Mutating an antibody Fv against a DUF433 protein

The target is a DUF433 domain-containing protein, and the sequence used here may be just one domain of it. Its binding site combines a helical surface, rich in hydrophobic side chains and glutamates, with loops bearing lysine and arginine.

Target sequence: MKNQQLLERIVLNPKVLAGKPTIKGTRLSVEYILNLLGHGASFTEIIEEYEGLTSEDIQACILFASKSLSNTTFMPLLVENT

Starting antibody Fv: VH: QVQLQESGPGLVKPSQTLSLTCSFSGFSPKKKRIGIGWIRQPSGKGLEWLAHIDPFSIESYNPSLKSRLTISKDTSKNQVSLKITSVTAADTAVYFCAHVNIQKPYFDYWGQGTLVTVSS VL: DIQMTQSTSSLSASVGDRVTITCRASQSISDNLNWYQQKPGKAVKLLIYYADELQSGVPSRFSGSGSGTDYTLTISSLQQEDFATYFCQQSDGYSSTFGQGTKLEIK

Predicted starting complex, target first:
């Protein structure tokens, strides 16, 4: 229930960023938000920069990525030689 | 009110490092983080994007020039600098800095530009 | 990288004319297309963002249109101050590519 409601915040609109997954009502892609987080930005910093953005929007980006990984049969793996 | 100003050496010898500084002011006090990009224009030619540093200090570079470019931000001075190593005559251009709004990925405020000549 | 092509490098027109400047992307960019005006001795000015959104302070005679790979800037009734060079640009927030420019000349 809660996860499904969060995922509804993510949309694919062919007219916005060539259909990349974005936060509904914005031009902020899931990829961009995850890149900010990966570079150490906090939820607070992101919300301060983008007026109207909520912590649920950022959580939705993370959940979308998690669901996307769970649905893929390919994953880039580092193969270690023993 | 928003103002950006480029400063640079004017003349640089081939193989040296070109250093440019963008000084900016006039943004709302509420805007804590300022993104700046660099664009150049050789005489009689078009605009070429070089690099930008976004409000979260993430750096992006033109792939064809990436090995020669370094962008950095000094928030205490409201300055962003660009360095271009190993310059040649092909680096002769007017250099502009411009504000990058990451919510709207375009350059909404530009400086007047500074001419840099690379003379052998 | 996405290449942006402005097929017309120079265009002559008279005050009062309707002028159209075109820009083509090497692949679909949806509405990630912006238009800029450059005059000698002046800062570059943003005119249109997201293909058809007018920047604040830009006269309403300027408009943008297009989708996919083909975009246009239109000046509905050319004024003396509109003689300039016009550039299109695409950006995804990480990189940017400009067209070669179209110089709009009097007569």
């Amino acid at each position: 229930m809660k996860n499904q409601q969060l995922l509804e915040r993510i949309v694919l609109n062919p007219k916005v960023l060539a259909g990349k997954p974005t936060i509904k009502g914005t031009r902020l892609s899931v990829e961009y938000i995850l890149n900010l987080l990966g570079h150490g930005a906090s939820f607070t910093e992101i919300i301060e920069e983008y007026e109207g953005l909520t912590s649920e929007d950022i959580q939705a980006c993370i959940l979308f990525a998690s669901k996307s990984l769970s649905n893929t049969t390919f994953m880039p793996l580092l193969v270690e030689n023993t | 009110q928003v103002q950006l100003q480029e400063s640079g050496p004017g003349l640089v010898k081939p193989s040296q490092t070109l250093s440019l500084t963008c000084s900016f002011s006039g943004f709302s006090p509420k805007k804590k983080r300022i993104g700046i990009g660099w664009i150049r224009q050789p005489s009689g030619k078009g605009l070429e994007w070089l690099a930008h540093i976004d409000p979260f200090s993430i750096e992006s570079y033109n792939p064809s020039l990436k090995s020669r470019l370094t962008i950095s931000k000094d928030t205490s001075k409201n300055q962003v600098s660009l360095k271009i190593t190993s310059v040649t005559a092909a680096d002769t251009a007017v250099y502009f800095c411009a504000h990058v709004n990451i919510q709207k990925p375009y350059f909404d405020y530009w400086g007047q530009g500074t001419l840099v000549t690379v003379s052998s | 990288d996405i290449q942006m092509t402005q097929s017309t490098s120079s265009l002559s027109a008279s005050v009062g004319d309707r002028v159209t400047i075109t820009c083509r992307a090497s692949q679909s960019i949806s509405d990630n297309l912006n238009w800029y005006q450059q005059k000698p001795g002046k800062a570059v000015k943003l005119l249109i963002y997201y293909a058809d959104e007018l920047q604040s302070g830009v006269p309403s005679r300027f408009s943008g249109s297009g989708s996919g790979t083909d975009y246009t800037l239109t000046i509905s009734s050319l004024q003396q101050e509109d003689f300039a060079t016009y550039f299109c640009q695409q950006s995804d927030g990480y990189s940017s590519t400009f067209g070669q420019g179209t110089k709009l000349e009097i007569k």

Residues are numbered sequentially along each chain. All structures and outcomes are computed rather than measured, so read every binding effect as a prediction.

At the start, heavy K31, K32 and R33 in CDR-H1 form salt bridges with the acidic patch at target E48 and E49. In CDR-H2, heavy F56 and I58 lie against the helices around target L36, while heavy I102 in CDR-H3 meets target Y32 and Y50. Light D31, N32 and Y50 gather around target R27.

The first trial is light S30G, in CDR-L1, and predicted affinity stays about level with the start. Serine rests against target A18, whereas glycine only grazes target P14, K15 and A18. Elsewhere, heavy D54 and Q103 gain contacts and heavy K31 loses its salt bridge, changes that may offset one another. The start remains the running best.

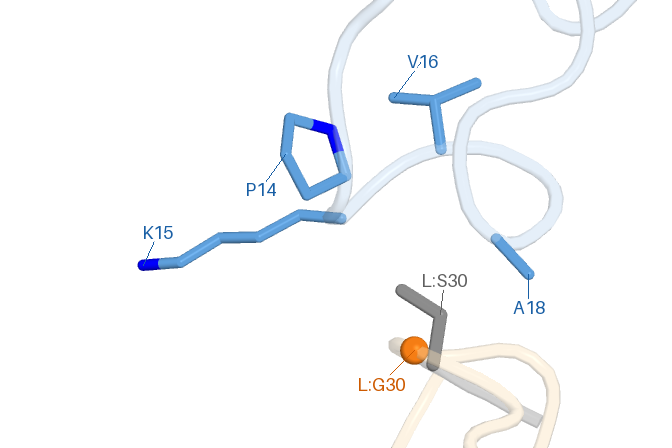
Light S30G near target P14, K15, V16 and A18, with the old side chain gray, the new one orange and target residues blue. Dashes in these pictures mark polar contacts in a single prediction; the text counts only contacts that most of the models share.

Relative to the running best, heavy R33N/light S30I seems to disfavor complex formation in the model. The variant cannot be placed reliably, so its contacts are unknown. Neutral asparagine cannot reproduce the arginine's salt bridges to target E48 and E49, and isoleucine adds bulk where serine meets target A18. Either could contribute.

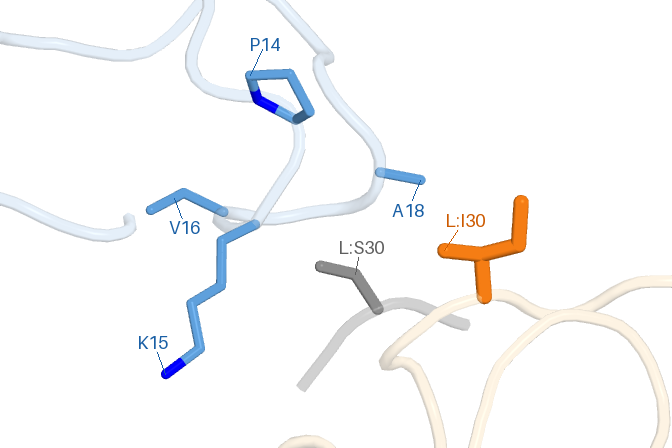
Light S30I beside target P14, K15, V16 and A18.

From what the model says, heavy F56M/Q103V likely diminishes binding greatly. Heavy F56 nestles among target L36, A41, E45, I46, E49 and Y50, while heavy Q103, in CDR-H3, only brushes target R27 and Y50. No dependable structure emerges for the variant. Flexible methionine may be a poor substitute for a broad, rigid ring, but its effect cannot be separated from the valine's.

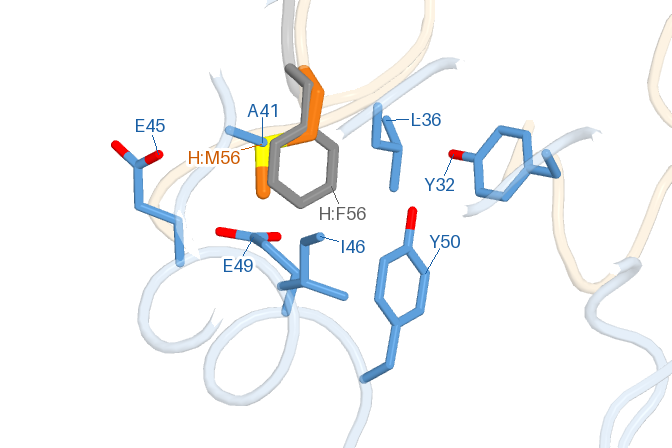
Heavy F56M among target Y32, L36, A41, E45, I46, E49 and Y50.

According to the prediction, heavy I58P/light Y94W makes the binder far worse at holding the target. The isoleucine leans on target L36 and H39, and the CDR-L3 tyrosine lightly touches target E31, Y32 and N35. Proline could distort the CDR-H2 backbone and tryptophan could crowd its neighbors, although the variant's placement is too uncertain to tell.

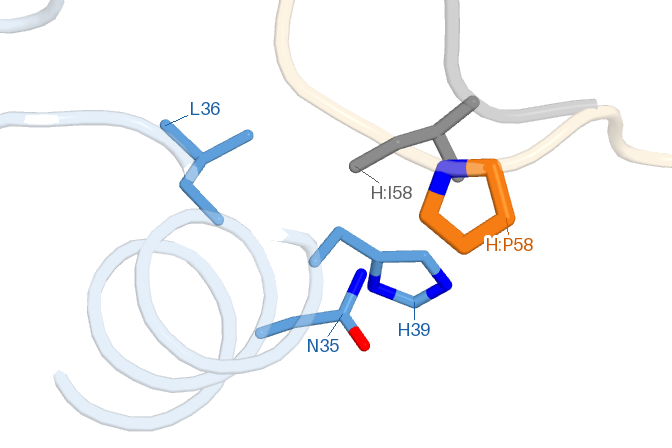
Heavy I58P, laid onto the earlier design's pose, with target N35, L36 and H39.

Bearing heavy I58S alone, the binder is predicted to bind less strongly. Again the new contacts are unresolved, but small, polar serine would offer target L36 and H39 little hydrophobic surface. Both this result and the proline variant fit a preference for a larger nonpolar side chain here.

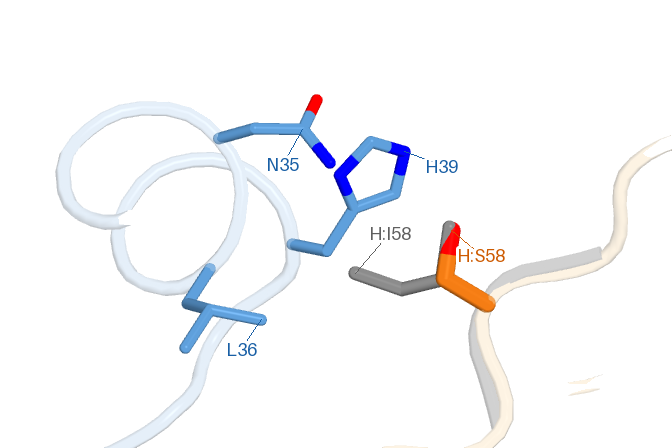
Heavy I58S with target N35, L36 and H39.

For the light S91M/G93Q variant, predicted affinity rises sharply over the running best. Neither original CDR-L3 residue keeps steady contact with the target. Light Q93 now hydrogen bonds to the backbone of target R27 and lies against target Y32, while light M91 still makes no lasting contact. Heavy D54 also engages target Y32, and heavy Q103 reaches target L28. Glutamine's length and polar tip offer the visible explanation, though methionine may help indirectly by shaping the loop. Both mutations are carried forward.

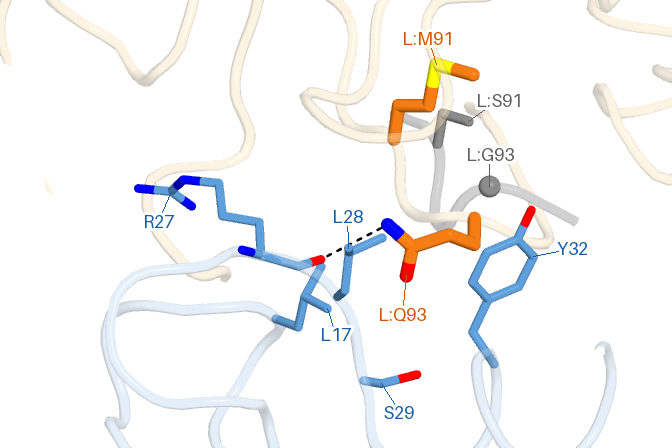
Light S91M/G93Q with target L17, R27, L28, S29 and Y32.

Relative to this new running best, heavy I102Y seems to leave modeled complex formation about unchanged. Tyrosine contacts target Y32 and Y50 just as isoleucine does, and heavy I58 picks up target N35. The ring apparently fits without adding much, so isoleucine stays.

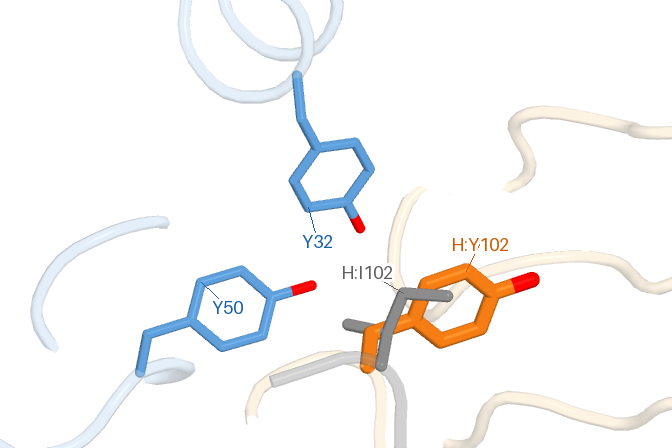
Heavy I102Y with target Y32 and Y50.

The model suggests that heavy R33Q/light Y94E weakens binding greatly. In the running best, heavy R33 forms salt bridges with target E45, E48 and E49; glutamine scarcely reaches E49. Light Y94, which now rests on target E31 and Y32 and hydrogen bonds to target N35, gives way to a negative charge near target E31. Lost attraction and added repulsion probably outweigh the contacts that CDR-L1 gains.

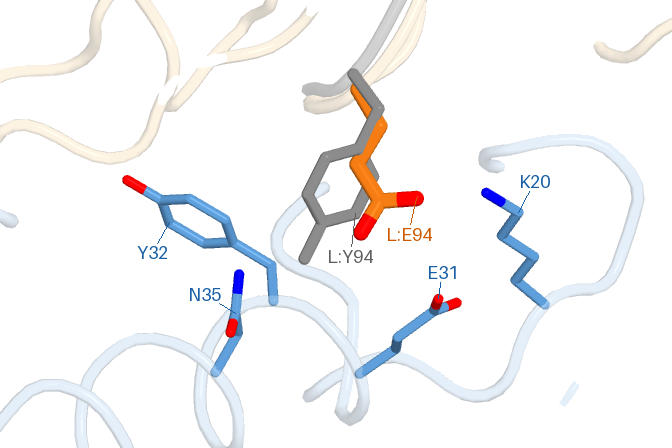
Light Y94E with target K20, E31, Y32 and N35.

Heavy Q103W is predicted to make the binder worse at holding the target. Glutamine touches target L28 and Y50 and hydrogen bonds to the backbone of target E51. Tryptophan keeps that packing and extends it to target T26 and L53, but the hydrogen bond disappears and heavy I102 loses target Y50. The extra bulk may cost more in disturbing its neighbor than it earns in coverage.

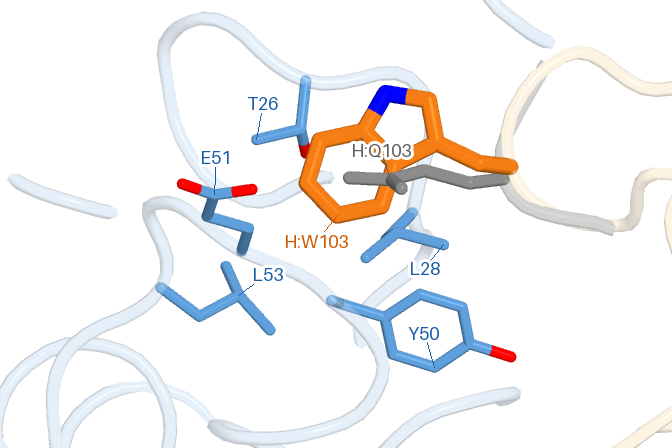
Heavy Q103W with target T26, L28, Y50, E51 and L53.

With heavy P55Y/F56W, the binder is expected to bind far less strongly. Tryptophan meets the same target residues as phenylalanine, while heavy position 55 trades target E49 for Y50. Nearby, heavy R33 loses its salt bridges to target E48 and E49, and heavy K32 shifts from target E48 toward E49. The enlarged CDR-H2 may unsettle the charge pairing of CDR-H1, a cost that new contacts elsewhere apparently fail to cover.

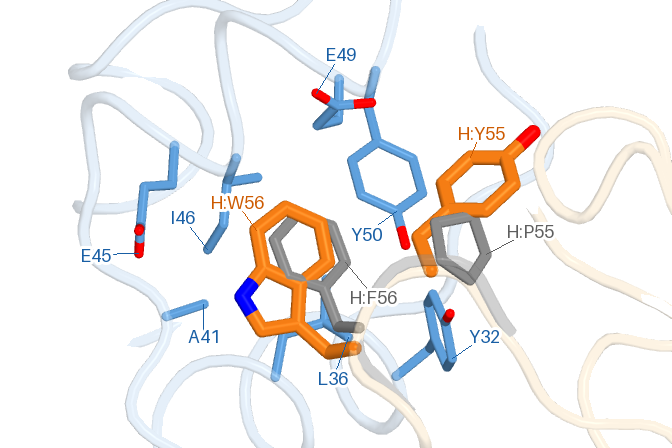
Heavy P55Y/F56W with target Y32, L36, A41, E45, I46, E49 and Y50.

For light S30G, now tried on top of light S91M/G93Q, predicted affinity rises. Here serine lies along target K15, V16 and L17 and hydrogen bonds to the L17 backbone, whereas glycine merely skims target P14 and K15. Its neighbors take over: light D31 settles against target K15, and light N32 bonds to the target L17 backbone. Heavy I58 gains target N35, while heavy Q103 loses its bond to target E51. Removing the side chain may let CDR-L1 sit more comfortably, and the level result in the first trial suggests that this benefit depends on the surrounding sequence. The mutation joins the running best.

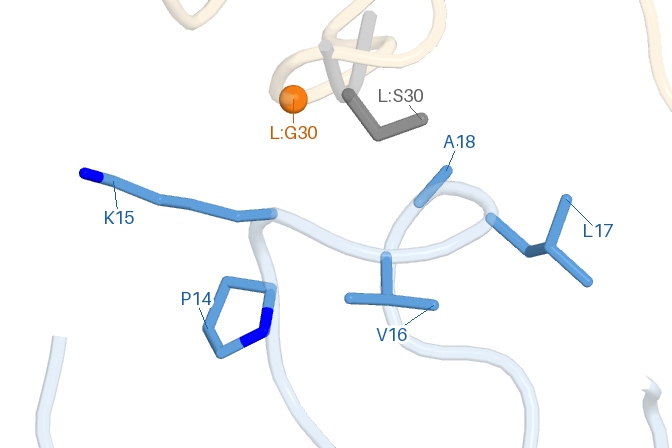
Light S30G with target P14, K15, V16, L17 and A18.

Against that running best, heavy D54R/light D31E seems to disfavor complex formation strongly in the model. Heavy D54 hydrogen bonds to target Y32 and sits against it, but arginine hardly meets it. Light E31 still touches target K15, yet lacks the aspartate's backbone hydrogen bond there and its salt bridge to target R27. Heavy F56, heavy I58 and light N32 lose contacts too. The charge reversal and the longer acid could each be responsible; notice that preserving a charge need not preserve its salt bridge.

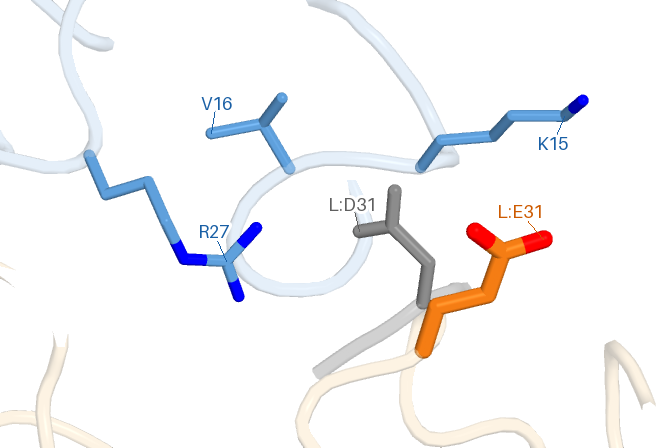
Light D31E with target K15, V16 and R27.

Going by the model, heavy R33A/light Q93L likely diminishes binding by a large margin. Alanine gives up the salt bridges to target E48 and E49, and heavy K32 loses its own to E48. Leucine contacts target L17 and Y32, but its side chain cannot replace glutamine's hydrogen bond to the target R27 backbone. Light Y94 also slips off target E31. Polar interactions vanish on both chains, so the cost may be shared.

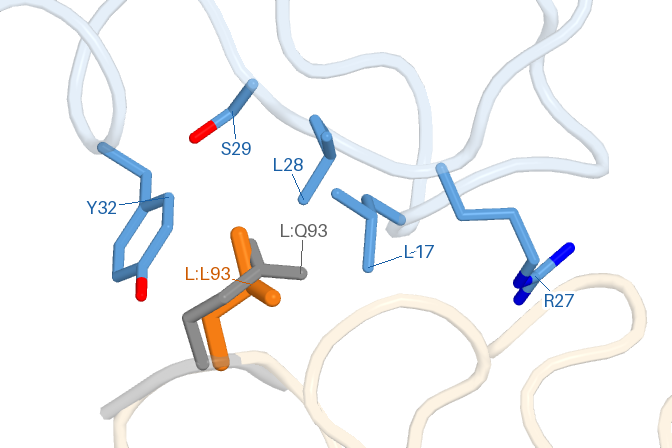
Light Q93L with target L17, R27, L28, S29 and Y32.

According to the prediction, heavy Q103V alone makes the binder worse at holding the target. Glutamine spans target L28 and Y50, whereas valine reaches only Y50, and heavy I58 loses target N35. Taken with the tryptophan trial, this suggests that the position suits a slender, flexible side chain with some reach.

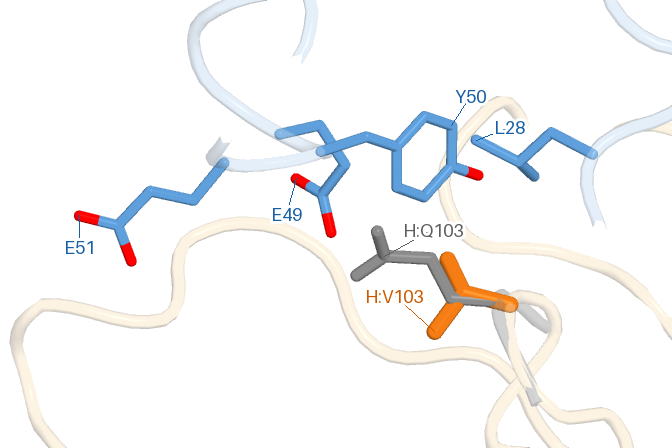
Heavy Q103V with target L28, E49, Y50 and E51.

Bearing heavy P105L/light N32Q, the binder is predicted to bind more strongly. In CDR-H3, proline only brushes target L17, while leucine makes a fuller hydrophobic contact. Light Q32 keeps asparagine's hydrogen bond to target R27 but surrenders its contacts with target L17. Heavy Q103 exchanges target L28 for a bond to the target E51 backbone. Covering target L17 with leucine plausibly helps, though neither mutation is tested alone. Both are kept.

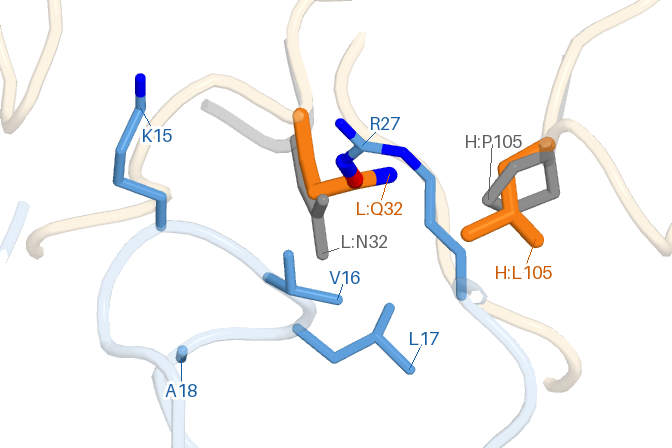
Heavy P105L/light N32Q with target K15, V16, L17, A18 and R27.

The best design overall carries heavy P105L and light S30G/N32Q/S91M/G93Q. It is predicted to bind far better than the start, and its interface is modeled with confidence.

Final sequence: VH: QVQLQESGPGLVKPSQTLSLTCSFSGFSPKKKRIGIGWIRQPSGKGLEWLAHIDPFSIESYNPSLKSRLTISKDTSKNQVSLKITSVTAADTAVYFCAHVNIQKLYFDYWGQGTLVTVSS VL: DIQMTQSTSSLSASVGDRVTITCRASQSIGDQLNWYQQKPGKAVKLLIYYADELQSGVPSRFSGSGSGTDYTLTISSLQQEDFATYFCQQMDQYSSTFGQGTKLEIK

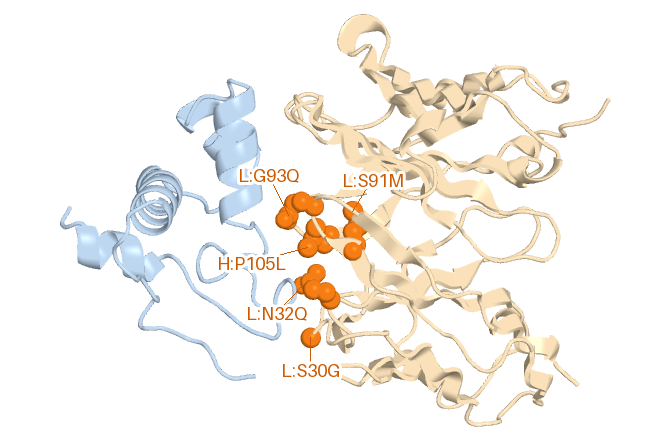
The whole final complex, with the target pale blue, the binder pale orange and side chains that differ from the start as orange spheres.

Along the target's helices, the predictions favor positive charges at heavy 31 to 33 facing target E48 and E49, with phenylalanine at heavy 56 and isoleucine at heavy 58 covering the adjacent surface. Around target Y32 and Y50, they favor aspartate at heavy 54, tyrosine at light 94 and glutamine at heavy 103, while heavy 102 accepts isoleucine or tyrosine.

At the target's loops, they favor polar partners for target R27: aspartate at light 31 and glutamines at light 32 and 93, the latter accompanied by methionine at light 91. In that setting, glycine suits light 30, and leucine at heavy 105 covers target L17. Many of these preferences rest on paired mutations, so individual contributions remain uncertain. With that caution, the predictions argue against neutralizing heavy R33, placing an acid beside target E31, enlarging the closely fitted CDR-H2 residues, or trading a well-placed hydrogen bond for hydrophobic bulk.